# Mutations in a minibinder against a Chitinophagaceae DUF4138 domain-containing protein

The target is a DUF4138 domain-containing protein from Chitinophagaceae.

Target sequence: MRSFFGLCLLMLSIAVQAQDEVLPDLRNKRESFAKYPKGEIRDDLATFTIGGIDERIGKKPLEKLPATDYNLRSITFEAPNVKVIITSGTFEASKHKLFYYYEKKYLVKIDGKPYYGDYGTVPTTTISSVVVIVNNKDTVAIPPTAYADLFHPDFTYVDGSGTVRTHNAVYLSADKHRMYIYMVNSEAMGKYEVTWILQDNKYVGRVVDSGIMK

Starting binder sequence: SKELEKISKELEELIEIAKEIGKIAVKMVDKIQKVINKLQKELAKLPPSSPKAQIIRKAIEILKQIMKLLIKGSYLLLETGQWAKRQVDKNI

Co-folded model of the target and the binder:
Amino acid sequence: MRSFFGLCLLMLSIAVQAQDEVLPDLRNKRESFAKYPKGEIRDDLATFTIGGIDERIGKKPLEKLPATDYNLRSITFEAPNVKVIITSGTFEASKHKLFYYYEKKYLVKIDGKPYYGDYGTVPTTTISSVVVIVNNKDTVAIPPTAYADLFHPDFTYVDGSGTVRTHNAVYLSADKHRMYIYMVNSEAMGKYEVTWILQDNKYVGRVVDSGIMK
Amino acid sequence: SKELEKISKELEELIEIAKEIGKIAVKMVDKIQKVINKLQKELAKLPPSSPKAQIIRKAIEILKQIMKLLIKGSYLLLETGQWAKRQVDKNI
């Protein structure tokens, strides 16, 4: 009787502890395209994301806002009543907790969390802000926690023909109620794509995928 | 419980195997980095738009992605084993 009661209490303790501690990195995949719930947002994401390419056939492309300004520190997208600005900044490594794997050889966590971009090394640049300006007046800022783990933004490149191209895009849903702010980082050690999702001018979430061999 | 103590010992053995996998992964990363360095020297001798330069840039990209897989994968294997052992040990 006492041994059975003791075993039951032990098993309950194990279940409680397992629920309190998150599995390393394996459970963070809920933000990937593959784990995003079916619906209008997932249908929209499939039209432009690498993670959604298998679901793209038969879906109509979204309206894309033109890039109107760029430099090494920022890129701007505009339509008559909306402006989107993505800004980069210097990553000040001395202000952060760096966790190394294998005798301080490879960086694997920043501030206790896995990260994207420059993986294995200390990043030099980060995202400093992502903002949407509505009707030239109302500012909607993406929360810093939605990009704090994303490094080495690279807004533009010059292709083989001398044409400037962008690693970023801004899409609008057909009904204009959803906005998607997209970035791909093709840096090989830290390749990732991110989409910040707004609905009715409010941040609702992001999708982050990092691929191997893409 | 004696069963949980046995499982904890088995997890410790798996953690030691994960550490050995990590040593092999680091050796592979070091060798890949040396290959990348040689490819970068060859790339610097070529016209930027040449087909050979494009192939070399793609090879470097793929090798760097493999280095990331080796570092992240070996670390996650170790971290997951250690997490599992902590869950078991909390309940001995």

Every gain, loss and neutral effect described here, like every structure, is computed rather than measured.

## I66E/M67R

The I66E/M67R candidate ranks far worse than the starting template. Binder Met67 originally rests against target Met189, while Ile66 makes no lasting contact. The candidate cannot be placed reliably on the target. Charging these hydrophobic positions may disturb the interface or the binder's fold.

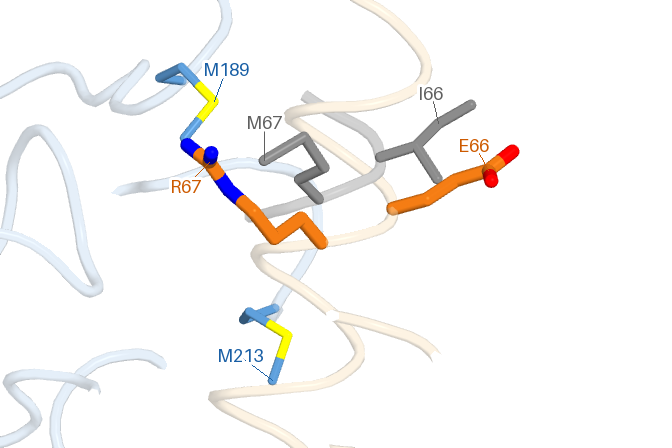
M67R and I66E near target Met189 and Met213, with old side chains gray, new ones orange and target residues blue. In every panel, a dashed line is a polar contact in that particular model; the text counts only contacts that most of the models share.

## M67K

M67K is predicted to diminish binding. Binder Lys67 still meets target Met189, but a charged side chain is probably a poorer partner for that nonpolar residue.

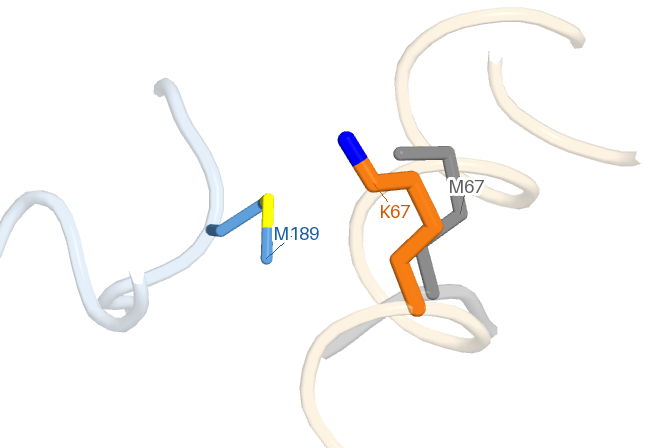
M67K beside target Met189.

## V29I

V29I comes out ahead in the prediction and becomes the template. Both side chains contact target Tyr106, and isoleucine's extra carbon may fill the space beside the ring better. The gain comes despite binder Lys64 losing contact with target Ala188.

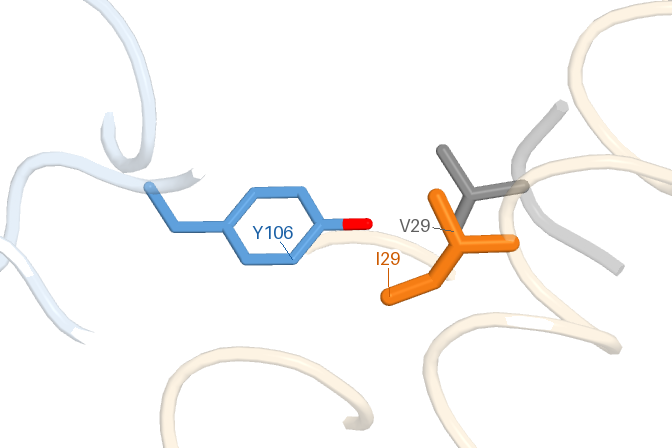
V29I beside target Tyr106.

## Y75F

With Y75F, predicted affinity is much lower. The ring keeps its target neighbors Phe99, Tyr101, Val108 and Lys109. Elsewhere, binder Val26 loses target Lys105 and Tyr106, and binder Gln65 loses target Met213. The local contacts do not explain why removing a hydroxyl costs so much.

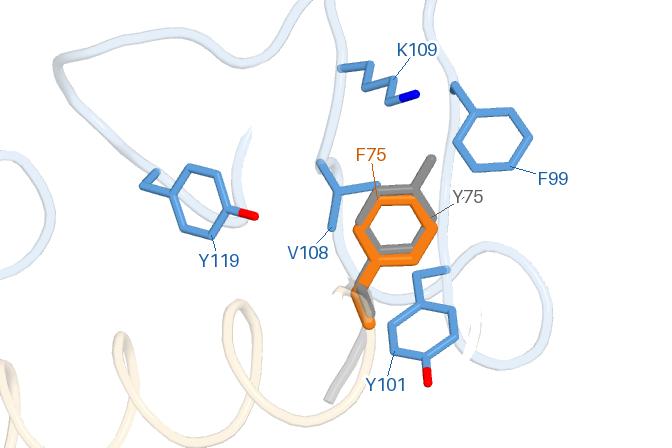
Y75F among target Phe99, Tyr101, Val108, Lys109 and Tyr119.

## K68F/Y75F

K68F/Y75F ranks worse than the template. Binder Phe68 retains lysine's contacts with target Tyr119, Met189 and Gly190, and Phe75 also keeps its partners. Binder Lys23 separates from target Tyr102, and binder Val26 from target Lys105 and Tyr106. The penalty is smaller than for Y75F alone, suggesting that a ring at position 68 helps.

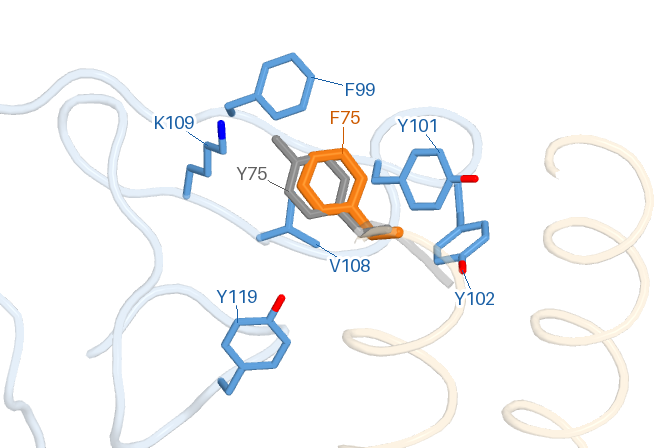
Y75F with target Phe99, Tyr101, Tyr102, Val108, Lys109 and Tyr119.

## I29A/K72R

I29A/K72R falls far behind in the prediction. Binder Ala29 still touches target Tyr106, and Arg72 target Tyr119. Binder Asp30 gains a hydrogen bond to target Tyr106, but binder Val26 and Lys68 lose target Lys105 and Tyr119, respectively. Alanine may cover too little of Tyr106, although its effect cannot be separated from arginine's.

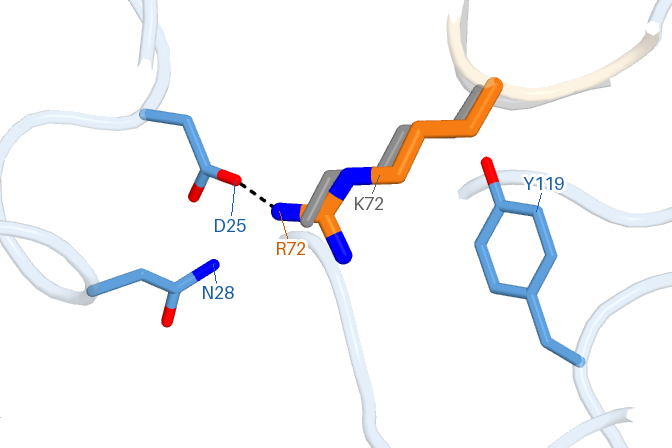
K72R near target Asp25, Asn28 and Tyr119, with the old binder overlaid on the new pose.

## E61K/I71S

E61K/I71S is predicted to diminish binding sharply, and no dependable binding orientation emerges. In the template, binder Glu61 forms a salt bridge with target Lys191, and Ile71 lies against target Tyr106 and Tyr119. Lysine would bring like charges together, while serine would remove hydrophobic surface. Either could account for the decline.

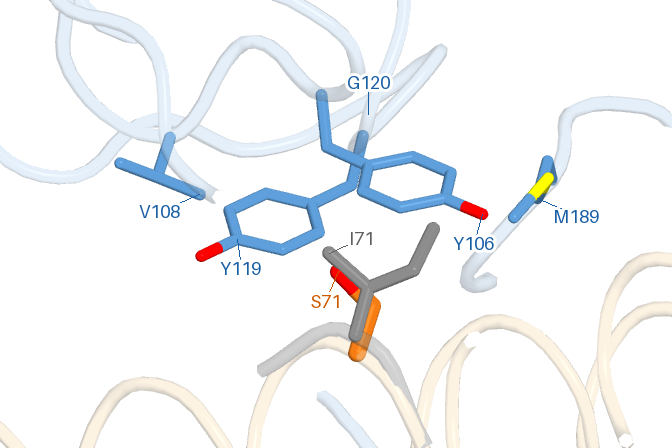
I71S overlaid on the earlier pose, near target Tyr106, Val108, Tyr119, Gly120 and Met189.

## G22W

The G22W candidate ranks much worse. Binder Gly22 only grazes target Tyr101 and Tyr102, and with tryptophan the arrangement of the complex becomes uncertain. There is probably no room for an indole ring here.

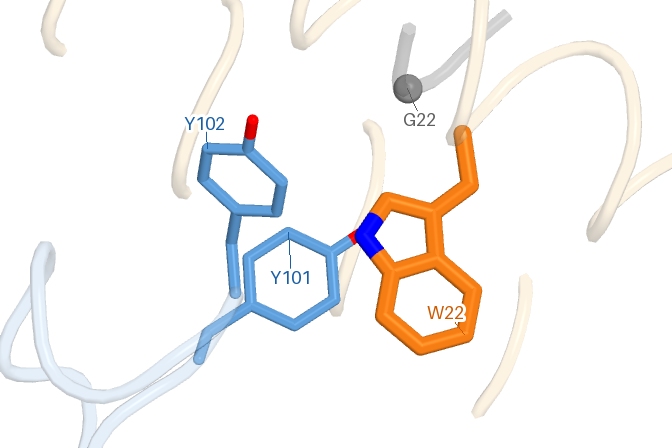
G22W beside target Tyr101 and Tyr102.

## K68Y

K68Y is predicted to boost binding and is carried forward. Binder Tyr68 meets the same target residues as lysine, Tyr119, Met189 and Gly190, and its broad ring plausibly suits this uncharged patch better. The binder shifts, and its Lys64 gains a hydrogen bond to the backbone of target Glu187. Binder Gln65 loses target Met213, and binder Trp83 loses target Glu21 and Pro24.

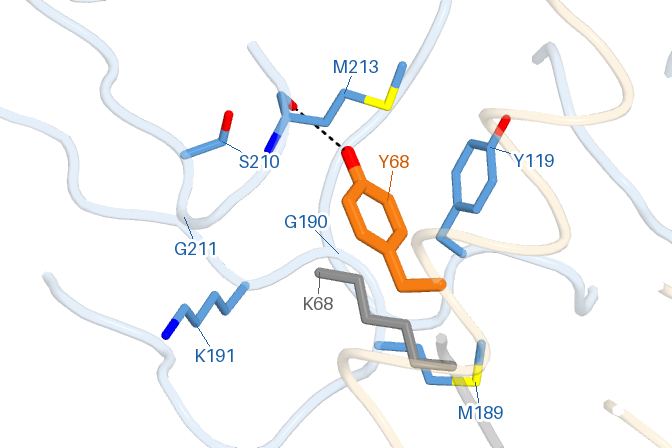
K68Y with target Tyr119, Met189, Gly190 and nearby residues.

## Y75F on the Tyr68 template

Here Y75F comes out behind in the prediction. The ring's partners are unchanged, but the binder moves and its Lys64 loses the hydrogen bond to target Glu187. New polar contacts, including those from binder Gln87 and Lys90 to target Glu21, apparently do not compensate.

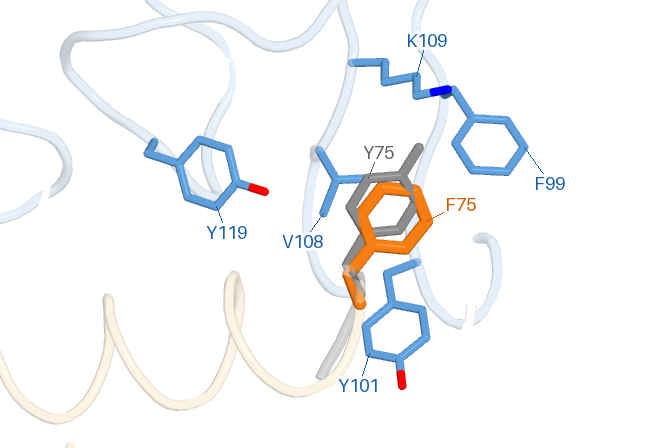
Y75F among target Phe99, Tyr101, Val108, Lys109 and Tyr119, with the old binder overlaid on the new pose.

## Q65E/S74I

Predicted affinity is far lower for Q65E/S74I. Binder Gln65 rests on target Lys191, whereas Glu65 only brushes it and target Gly211. Binder Ile74 gives up serine's hydrogen bond to target Tyr101 and meets target Tyr102 instead. The binder shifts, taking its Val26 off target Tyr106. Replacing a small hydrogen-bonding side chain with a bulky one may be responsible, but neither mutation is tested alone.

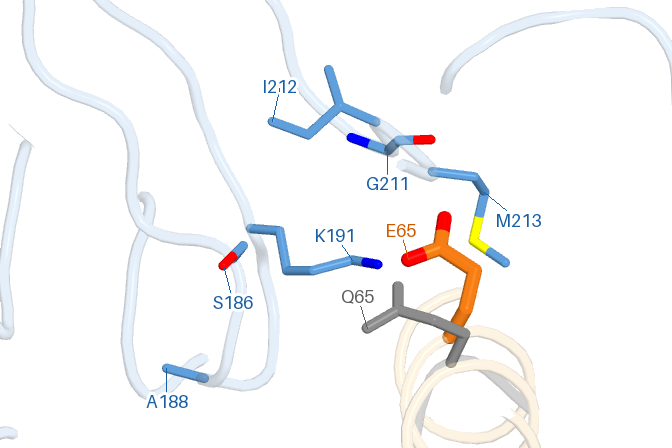
Q65E near target Ala188, Lys191, Gly211 and Met213.

## M67K on the Tyr68 template

M67K again ranks worse. Contact with target Met189 persists, but the binder resettles, losing hydrogen bonds from its Lys64 and Ser74 while gaining others to target Tyr102 and Tyr106. The repeated result supports a preference for a nonpolar side chain here.

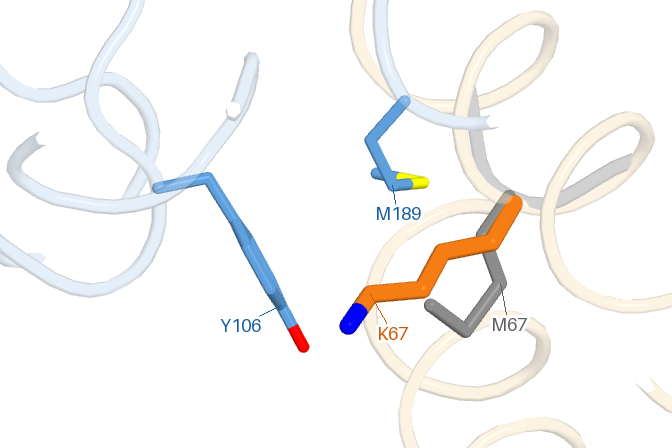
M67K near target Tyr106 and Met189, with the old binder overlaid on the new pose.

## L76K

L76K lowers predicted affinity. Binder Leu76 lies against target Asp25 and Leu26, whereas lysine finds no stable partner, even with that aspartate available. The pose changes, and binder Lys64 loses its hydrogen bond to target Glu187. Leucine's packing seems more useful here than a positive charge.

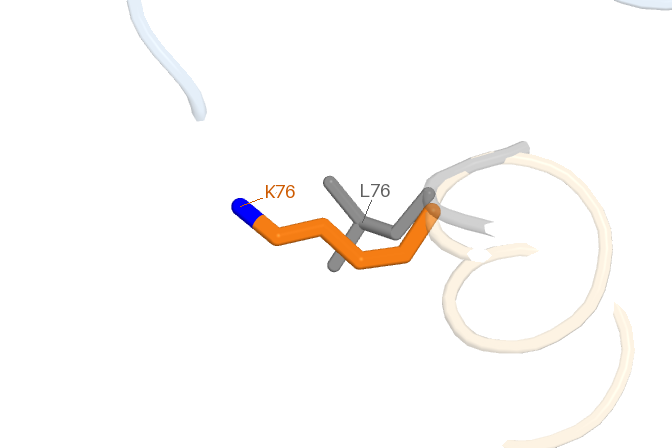
L76K with the old binder overlaid on the new pose and no target residue close enough to draw.

## V26H/Y75F

V26H/Y75F ranks better, and both mutations enter the template. Binder His26 keeps valine's contacts with target Tyr102 and Lys105 and now hydrogen-bonds to target Tyr106, while Phe75 keeps tyrosine's partners. As the binder shifts, its Lys72 forms a salt bridge with target Asp25. Binder Asp30 loses its salt bridge to target Lys105, and binder Lys64 its hydrogen bond to target Glu187. Because Y75F alone ranks worse on the same template, the gain points to His26, perhaps through its hydrogen bond.

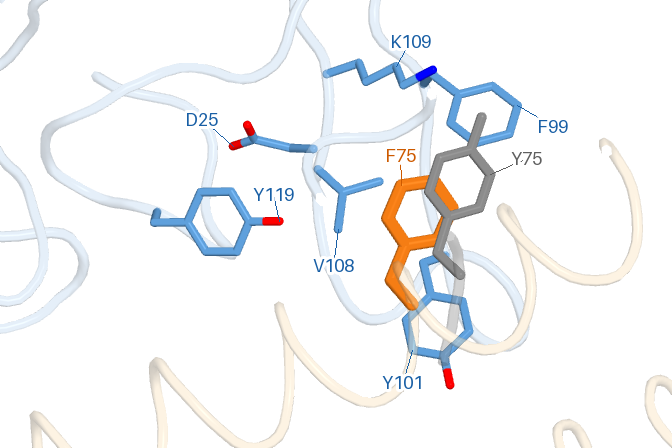
Y75F with target Asp25, Phe99, Tyr101, Val108, Lys109 and Tyr119.

## Q65W/F75V

Q65W/F75V comes out far behind in the prediction. Binder Trp65 contacts target Met213, as glutamine does. Binder Val75 retains target Tyr101 and Val108 but no longer reaches Phe99 or Lys109. The binder's Lys72 salt bridge and Ser74 hydrogen bond also disappear, although its Lys58 gains a hydrogen bond to the backbone of target Lys214. Valine probably underfills the site, but tryptophan may share the blame.

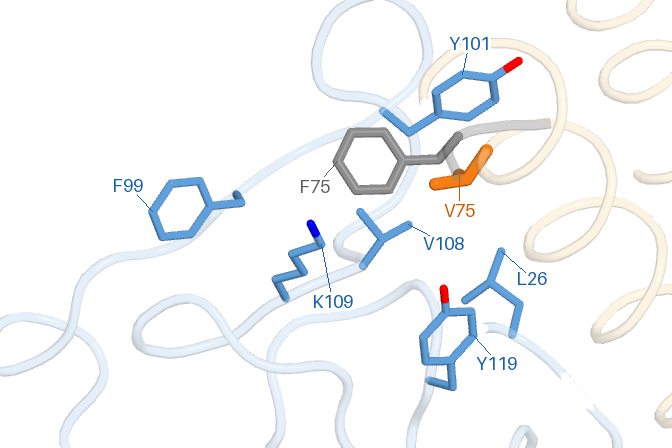
F75V among target Leu26, Phe99, Tyr101, Val108, Lys109 and Tyr119.

## H26F

H26F is predicted to diminish binding greatly. Binder Phe26 touches target Tyr101, Tyr102 and Tyr106, but cannot reproduce histidine's hydrogen bond. Binder Asp30 regains its salt bridge to target Lys105, while Lys72 loses its own to target Asp25. Histidine's advantage thus seems to lie in its polar nitrogens more than in ring bulk.

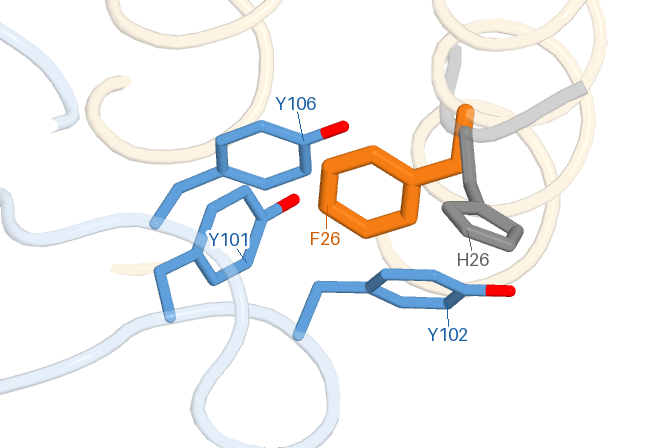
H26F near target Tyr101, Tyr102 and Tyr106, with the old binder overlaid on the new pose.

## P51K

P51K leaves predicted affinity about unchanged and is not retained. Neither side chain engages the target consistently, which fits a neutral result, although binder Leu76 loses contact with target Pro24.

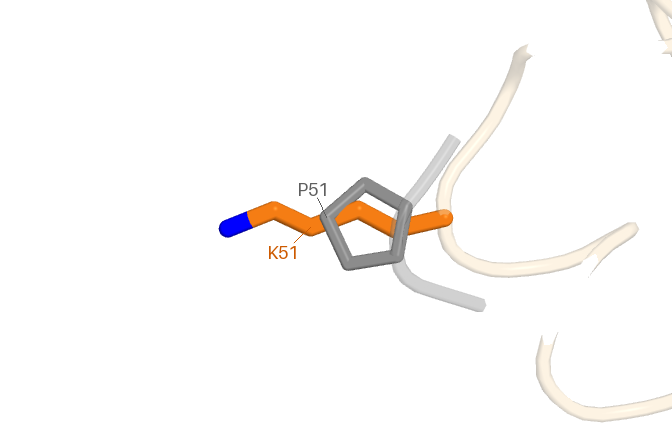
P51K, with no target residue close enough to draw.

## V26H/V29I/K68Y/Y75F

The best design carries V26H/V29I/K68Y/Y75F. It ranks far better than the starting binder, and its interface is predicted with confidence.

Final binder sequence: SKELEKISKELEELIEIAKEIGKIAHKMIDKIQKVINKLQKELAKLPPSSPKAQIIRKAIEILKQIMYLLIKGSFLLLETGQWAKRQVDKNI

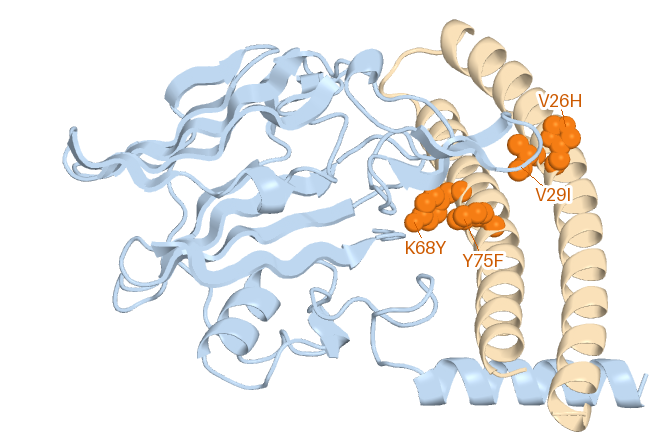
The final complex, with the target pale blue, the binder pale orange and the mutated side chains as orange spheres.

On the binder's first helix, the predictions favor histidine at 26 to hydrogen-bond with target Tyr106, and isoleucine at 29 to sit against the same residue. On the second helix, they favor an aromatic ring at 68, with nonpolar Met67 and Ile71, covering target Tyr106, Tyr119 and Met189. Another ring at 75 spans target Phe99, Tyr101, Val108 and Lys109. Tyrosine ranks above phenylalanine there in direct comparisons, but is untested alongside His26.

Around this center, binder Leu76 and Trp83 cover the region near target Pro24, and binder Ser74 hydrogen-bonds to target Tyr101. Binder Glu61, Lys64, Lys72 and Glu79 pair with target Lys191, Glu187, Asp25 and Lys109, respectively.

The predictions disfavor tryptophan at binder position 22, phenylalanine in place of His26, and lysine at 67 or 76. Paired mutations suggest, less firmly, avoiding small side chains at 29, 71 and 75, added bulk at 74, and charge reversal at 61.